# Mutating a minibinder against a CBS domain-containing protein

The target is a CBS domain-containing protein from Rhodobacterales.

Target sequence: MIHQSIATIVTSRKVRTVSPQATVREACHLLVASPEGAVAVLDEGRLVGILSEHDVIARAICAERPTTETPVSAIMTAEPRSVEVSASLAEAMRIMTDGDFRHLPVMLGRELVGILSMRDIPTQYRLLVERFSEFRDAAQEAGDRVTLLV

Starting minibinder: MDKKEKDFLFSMLDDLESKENPTLEDAYEFLKKSEKLSPELKEEVREDYEIIKDIAKDGEGNEEKAVRFFLSTLRLYFKSRR

Predicted structure:
């Protein structure tokens, strides 16, 4: 009911990170404890990647890579899009939708403060954002036709 | 909601839509003051308002579209309620 901010969502959770050289198996232990379903990959404090449960399934398990030997860097999404902690949930949702991904690192300047999942966004919020996009697109298409005829 | 209540609420929406450049806040304040909306319906309207207000901040020019989207959403909502 009450609208949550990105800050409220991500500061309620422990930030879980791995190095790019960690094994996929080590990352899986952190994923099990991560309600957002992803972990950030930091190299000397710098965000270099993100690893999701889906990445493990698709790029390690289905690819027949041994999780005890495969480094996270081999299957992670490198250089992910991120969002400032001060951004709106609507902006974060738009970024994830446009990029076709479900997890978004949340930054305060250069510091990683958490990971936002599409699952963290309330269903009512997601539905209204989607309907607004459709409404805006329909109105712009109608306006473009009128402009072209005039 | 009965037929008279629906007719009154639709006339309120017509009045808001006839105004030149209504703001999202003006539309919400007008509806919030209505004694025809139940407390439950006012809470639902408030929730949609808060979300749409947040969406309006997300892009240039979205505010004008947001108020029309809000009113359009309310028309469908009132039409479907019993």
């Amino acid at each position: 009911m009450i609208h949550q901010s990105i800050a409220t969502i991500v500061t309620s959770r422990k930030v879980r990170t791995v190095s790019p050289q960690a094994t996929v198996r080590e990352a899986c232990h952190l994923l099990v404890a991560s309600p957002e379903g992803a972990v950030a990959v930091l190299d000397e404090g710098r965000l270099v990647g993100i690893l999701s449960e889906h990445d493990v399934i698709a790029r390690a398990i289905c690819a027949e890579r041994p999780t005890t030997e495969t480094p996270v860097s081999a299957i992670m999404t490198a250089e992910p899009r991120s969002v400032e902690v001060s951004a709106s949930l609507a902006e974060a949702m738009r970024i994830m939708t446009d990029g076709d991904f479900r997890h978004l690192p949340v930054m305060l300047g250069r510091e990683l403060v958490g990971i936002l999942s599409m699952r963290d966004i309330p269903t009512q919020y997601r539905l209204l954002v989607e309907r607004f996009s459709e409404f805006r697109d329909a109105a712009q298409e109608a306006g473009d036709r009128v402009t072209l005829l005039v | 909601m009965d037929k008279k209540e629906k007719d009154f609420l639709f006339s309120m929406l017509d009045d808001l839509e006839s105004k030149e450049n209504p703001t999202l806040e003006d539309a919400y304040e007008f509806l919030k003051k209505s004694e025809k909306l139940s407390p439950e319906l006012k809470e639902e309207v408030r929730e949609d308002y808060e979300i749409i207000k947040d969406i309006a901040k997300d892009g240039e020019g979205n505010e004008e579209k947001a108020v029309r989207f809000f009113l359009s959403t309310l028309r469908l909502y009132f039409k479907s309620r019993r």

Every structure and effect described here comes from a prediction model, and no binding was measured.

## 1. Asn62 to Trp, Arg68 to Leu, Phe69 to Glu

With Asn62 to Trp, Arg68 to Leu and Phe69 to Glu in the binder, predicted binding is sharply reduced relative to the parent, the best design so far. No reliable complex emerges. In the parent, loop residue Asn62 makes no lasting contact, while on helix 4 Arg68 lies against target Phe135 and Phe69 nestles among target Leu128, Arg131, Phe132 and Phe135. A carboxylate probably suits this largely nonpolar patch poorly.

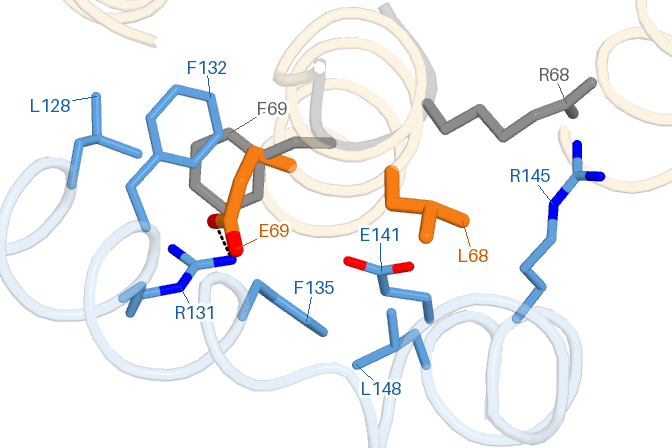
Phe69 to Glu and Arg68 to Leu near target Leu128, Arg131, Phe132 and Phe135, with old side chains gray, new ones orange and target residues blue. Each close-up shows one of several predicted models, with close polar atoms joined by dashes; the description keeps to bonds found in a majority of the models.

## 2. Ile52 to Met, Arg68 to Leu, Phe69 to Trp

This variant combines Ile52 to Met, Arg68 to Leu and Phe69 to Trp, and ranks far lower. Its placement is uncertain. The parent's Ile52, on helix 3, only grazes target Leu128. Trp keeps position 69 aromatic but may be too large, although the recurring loss of Arg68 could also be responsible.

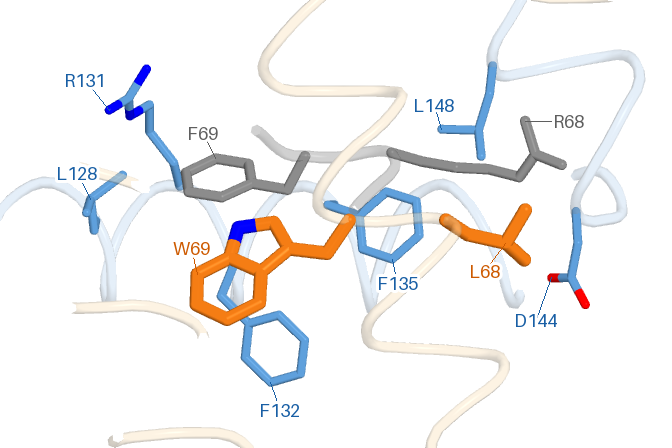
Phe69 to Trp and Arg68 to Leu beside target Leu128, Arg131, Phe132 and Phe135.

## 3. Glu47 to Trp, Asp54 to Phe, Ile55 to Leu, Phe69 to Asn

Glu47 to Trp, Asp54 to Phe, Ile55 to Leu and Phe69 to Asn are together strongly disfavored by the calculation, which finds no dependable pose. Glu47 is peripheral, but the parent's Asp54 hydrogen-bonds to target Tyr125, and Ile55 rests on target Leu128, Val129 and Phe132. Phe cannot make that bond, Leu branches differently from Ile, and Asn removes the ring at 69. Any of these could matter.

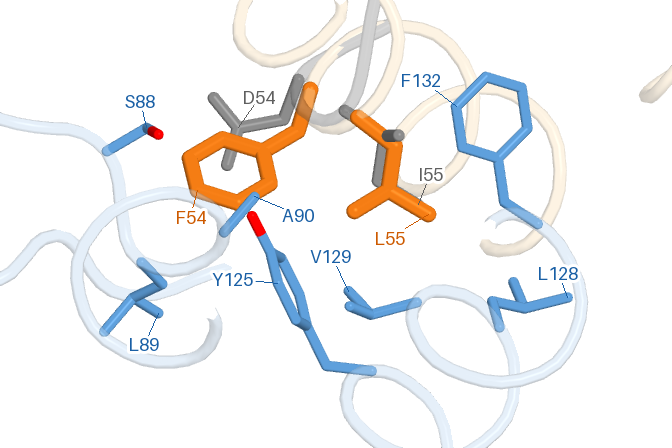
Ile55 to Leu and Asp54 to Phe, overlaid on the parent's pose, near target Tyr125, Leu128, Val129 and Phe132.

## 4. Asn62 to Glu, Lys65 to Leu, Ala66 to Val

The mutations are Asn62 to Glu, Lys65 to Leu and Ala66 to Val, and predicted binding is improved. Glu62 forms a new salt bridge with target Arg136. Leu65 keeps the lysine's contacts with target Phe132 and Arg136, adds Phe135, and removes a positive charge near the arginine. Val66 settles against target Phe132, which Ala hardly reached. These gains plausibly outweigh the loss of binder Asp58's salt bridge to target Arg94. This variant becomes the parent.

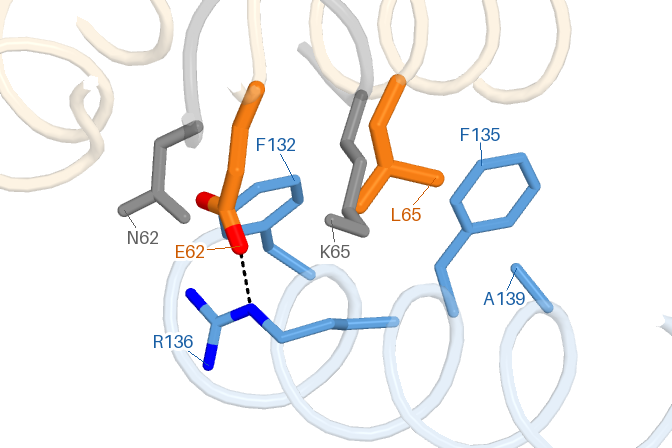
Lys65 to Leu and Asn62 to Glu beside target Phe132, Phe135 and Arg136.

## 5. Glu47 to Met, Asp48 to Ala, Glu50 to Met

Glu47 to Met, Asp48 to Ala and Glu50 to Met, all on helix 3, leave predicted binding essentially unchanged. Met47 reaches target Met1 and Ile2, Ala48 gives up a hydrogen bond to target Gln124, and position 50 stays out of contact. Elsewhere, binder Lys57 meets target Ser88 and binder Ser72 meets target Phe135, while binder Ile51 leaves target Gln124. Gains and losses may cancel, and the parent is retained.

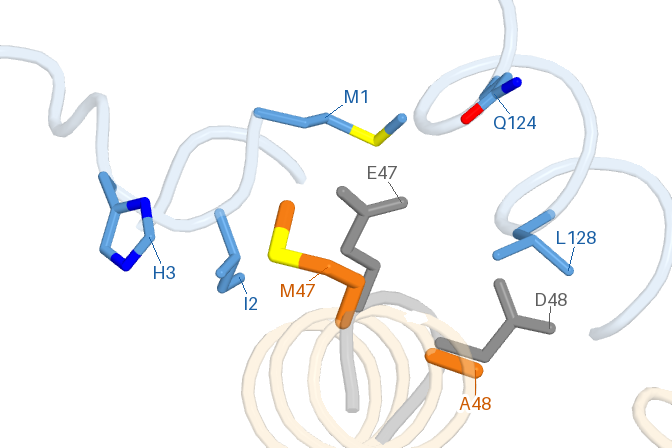
Glu47 to Met and Asp48 to Ala near target Met1, Ile2 and Gln124.

## 6. Asp48 to Ile, Ile55 to Trp

Pairing Asp48 to Ile with Ile55 to Trp is predicted to destabilize the complex severely. No pose is trustworthy. Since variant 5 tolerates losing Asp48's hydrogen bond, suspicion falls on Trp55, whose large ring may not fit where Ile meets target Leu128, Val129 and Phe132.

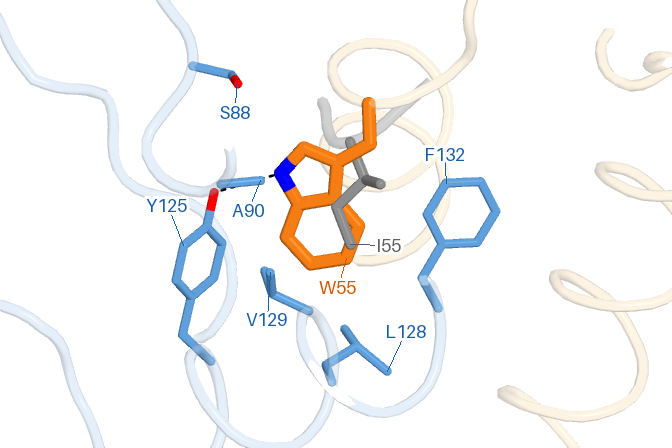
Ile55 to Trp among target Tyr125, Leu128, Val129 and Phe132.

## 7. Glu44 to Asp, Glu47 to Trp, Ile55 to Glu, Ser72 to Asp

A variant carrying Glu44 to Asp, Glu47 to Trp, Ile55 to Glu and Ser72 to Asp ranks far below the parent. The model cannot dock it with confidence. The parent's Glu44 and Glu47 only skim target Gln124, as Ser72 does target Phe135. Ile55 is more central, so burying a charge there is the likeliest cost.

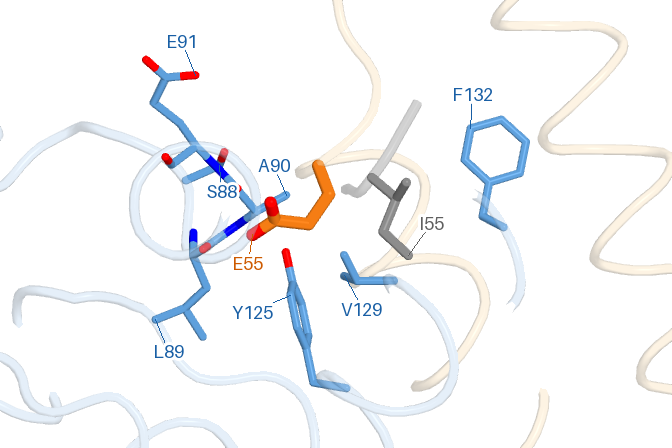
Ile55 to Glu, superposed on the parent's pose, near target Tyr125, Val129 and Phe132.

## 8. Glu50 to Lys, Ile52 to Asp

After Glu50 to Lys and Ile52 to Asp, predicted binding is much weaker, with no settled pose. The parent's contacts do not explain this, since Glu50 makes no steady ones and Ile52 just brushes target Leu128. Perhaps Ile52 supports the binder's own core, where Asp would be disruptive.

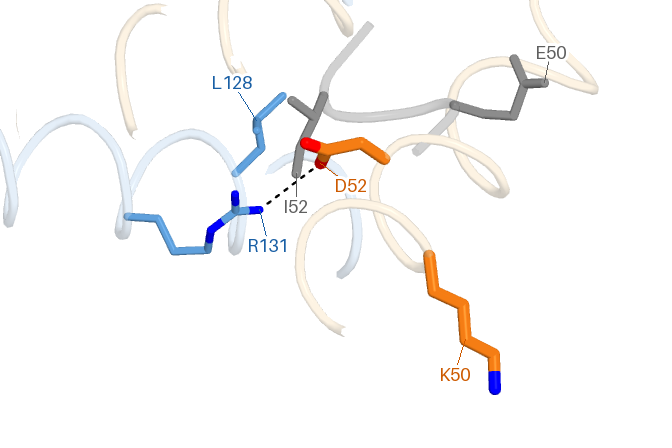
Ile52 to Asp and Glu50 to Lys, shown with target Leu128 and Arg131.

## 9. Ile51 to Val, Ile55 to Leu, Phe69 to Gln

Here Ile51 to Val joins Ile55 to Leu and Phe69 to Gln, and the calculation heavily disfavors the result. The binding mode is unresolved. In the parent, all three positions touch target Leu128, with Ile51 also meeting target Gln124 and Tyr125. Reshaping both isoleucines while swapping a ring for an amide may dismantle this hydrophobic cluster.

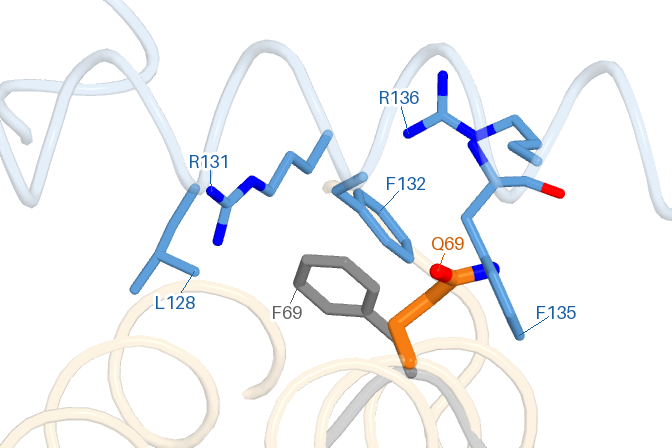
Phe69 to Gln, overlaid on the parent's pose, beside target Leu128, Arg131, Phe132 and Phe135.

## 10. Ser11 to Gly, Asp58 to Leu, Leu71 to Ile, Ser72 to Asn

Ser11 to Gly, Asp58 to Leu, Leu71 to Ile and Ser72 to Asn are jointly predicted to stabilize the complex. Asp58, on helix 3, sat close to the like charge of target Glu91. Leu removes that presumed repulsion and lies against target Ala90 and Glu91. Asn72 makes fuller contact with target Phe135, while positions 11 and 71 stay off the interface.

The binder's loop also changes its pairing: Glu60 now forms salt bridges with target Arg94 and Arg136, and Glu62 loses its own. Binder Asp54 gains target Ser88, and binder Ile51 leaves target Gln124. No single mutation can be credited, and all four pass into the new parent.

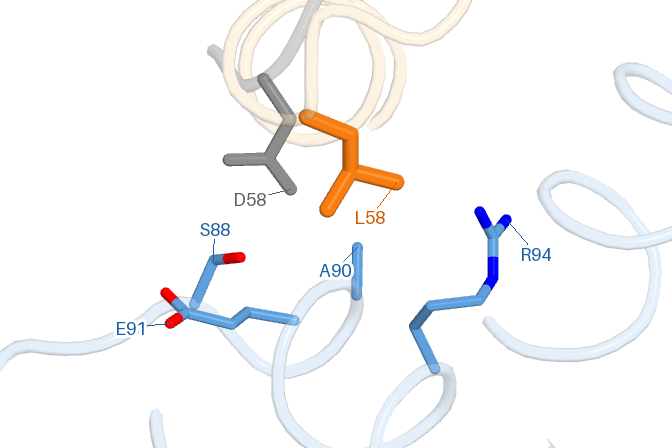
Asp58 to Leu beside target Ser88, Ala90, Glu91 and Arg94.

## 11. Asp14 to Glu, Glu47 to Phe, Glu64 to Asp

With Asp14 to Glu, Glu47 to Phe and Glu64 to Asp, predicted binding is greatly reduced. Positions 14 and 64 make no steady target contact before or after. Phe47 keeps the glutamate's contact with target Met1 and adds Gln124, but the binder shifts and its Glu60 loses both salt bridges. A local gain seems to come at the expense of charge pairing elsewhere.

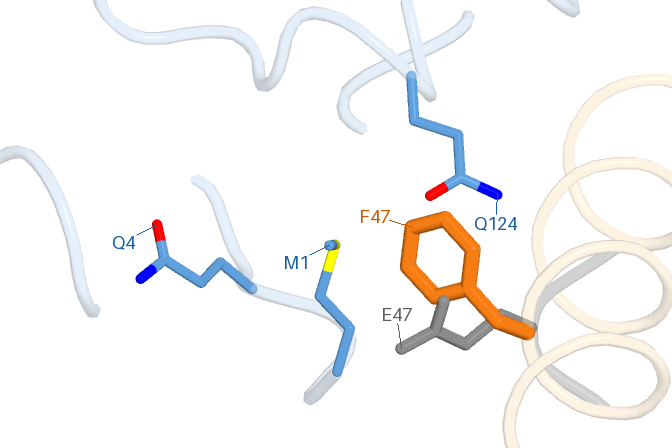
Glu47 to Phe near target Met1, Gln4 and Gln124.

## 12. Asp54 to His, Leu65 to Tyr

The combination of Asp54 to His and Leu65 to Tyr ranks far lower and yields no credible pose. His may not reproduce Asp54's hydrogen bond to target Tyr125 in the space beside target Ser88. Tyr could also crowd target Phe132, Phe135 and Arg136, where Leu65 fits.

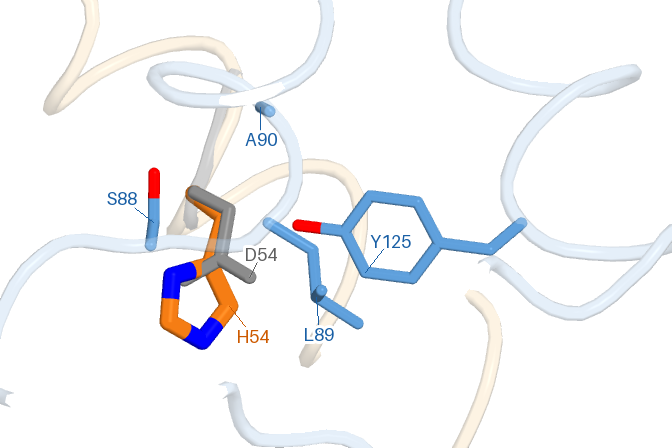
Asp54 to His, placed on the parent's pose, near target Ser88, Ala90 and Tyr125.

## 13. Asp54 to Gly, Glu60 to Asn, Asn72 to Tyr

Predicted binding is far weaker with Asp54 to Gly, Glu60 to Asn and Asn72 to Tyr. The binder's position is left in doubt. Gly removes the side chain that bonds to target Tyr125 and may loosen helix 3. Neutral Asn60 cannot form salt bridges with target Arg94 and Arg136, and Tyr72 adds bulk beside target Phe135.

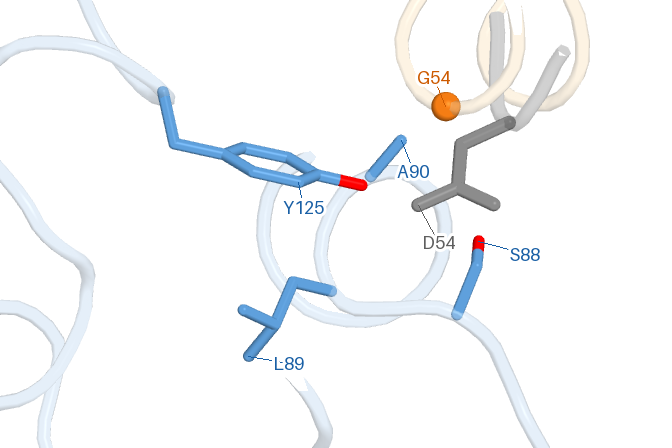
Asp54 to Gly, superposed on the parent's pose, near target Ser88, Ala90 and Tyr125.

## 14. Ile55 to Phe, Glu64 to Ser, Val66 to Met, Phe69 to Tyr

Together, Ile55 to Phe, Glu64 to Ser, Val66 to Met and Phe69 to Tyr are predicted to destabilize the complex greatly. No convincing arrangement is found. Glu64 is off the interface, but the parent's Ile55, Val66 and Phe69 all press on target Phe132. Enlarging them at once probably overfills the space around that ring.

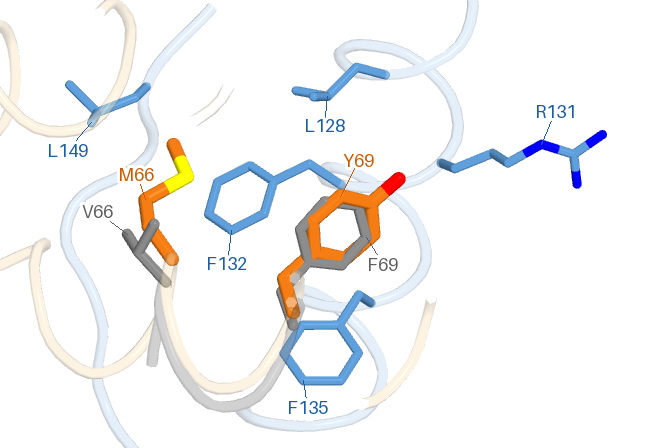
Phe69 to Tyr and Val66 to Met near target Leu128, Arg131, Phe132 and Phe135.

## 15. Ile51 to Val, Leu76 to His

Ile51 to Val with Leu76 to His is favored by the calculation. The smaller Val51 keeps target Tyr125 and Leu128 and adds Met1 and His3, perhaps by letting the target's N-terminus approach. Binder Leu58 gains target Arg94, while binder Asp48 loses its hydrogen bond to target Gln124. Position 76 makes no lasting target contact either way, though an indirect effect is possible. Variant 9's result now looks more attributable to positions 55 and 69. Both mutations are carried forward.

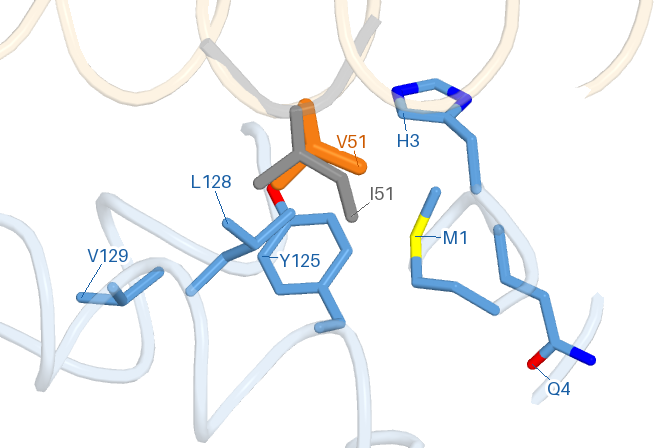
Ile51 to Val among target Met1, His3, Tyr125 and Leu128.

## 16. Asp48 to Glu, Glu50 to Arg, Phe69 to Met, Asn72 to His

Introducing Asp48 to Glu, Glu50 to Arg, Phe69 to Met and Asn72 to His sharply reduces predicted binding. The pose is again unreliable. In the parent, Asp48 is marginal, Glu50 touches target His3, and Asn72 touches target Phe135. Met69 is hydrophobic but lacks a flat ring, which may be the main loss, although the charge reversal at 50 could contribute.

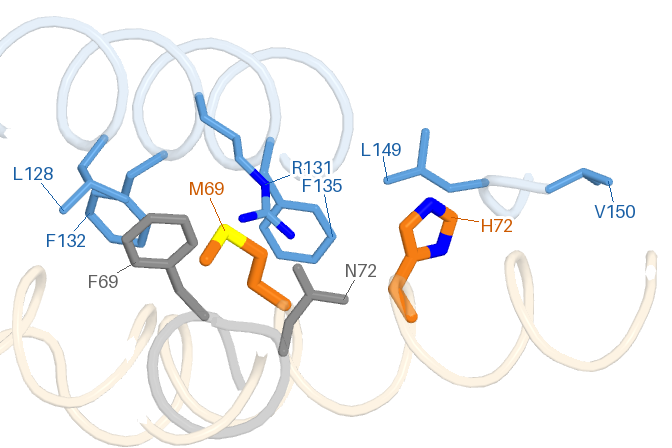
Phe69 to Met and Asn72 to His beside target Leu128, Arg131, Phe132 and Phe135.

## The resulting design

The best design is variant 15, which also carries the mutations of variants 4 and 10. It ranks far above the start, and its interface is predicted with confidence.

Final sequence: MDKKEKDFLFGMLDDLESKENPTLEDAYEFLKKSEKLSPELKEEVREDYEVIKDIAKLGEGEEELVVRFFINTLRHYFKSRR

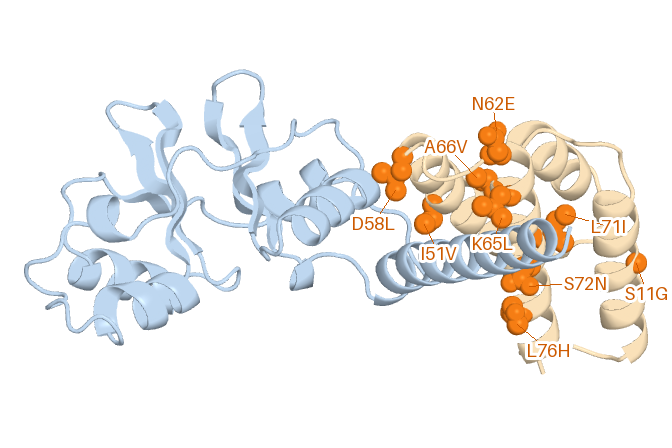
The final complex, with the target pale blue, the binder pale orange and side chains that differ from the start as orange spheres.

## What the predictions favor

The predictions favor a closely fitted hydrophobic center on binder helices 3 and 4. Ile55 and Phe69 cover the target patch formed by Leu128, Val129, Phe132 and Phe135, flanked by the binder's modest aliphatic Val51, Leu65 and Val66. Binder Arg68 and Asn72 line target Phe135.

Around this center, the calculation favors a short acid at binder position 54, hydrogen-bonding to target Tyr125 and His3, and an acidic loop residue, Glu60, paired with target Arg94 and Arg136. Beside target Glu91, the higher-ranking designs have nonpolar Leu58 in place of an acid. Binder Asp48's hydrogen bond to target Gln124 appears dispensable.

Every variant replacing binder Ile52, Asp54, Ile55 or Phe69 ranks far lower, although none changes one of them alone. The predictions therefore argue for keeping these residues, and against buried charges, extra bulk around target Phe132, and changes at the rim that pull Glu60 away from the target's arginines.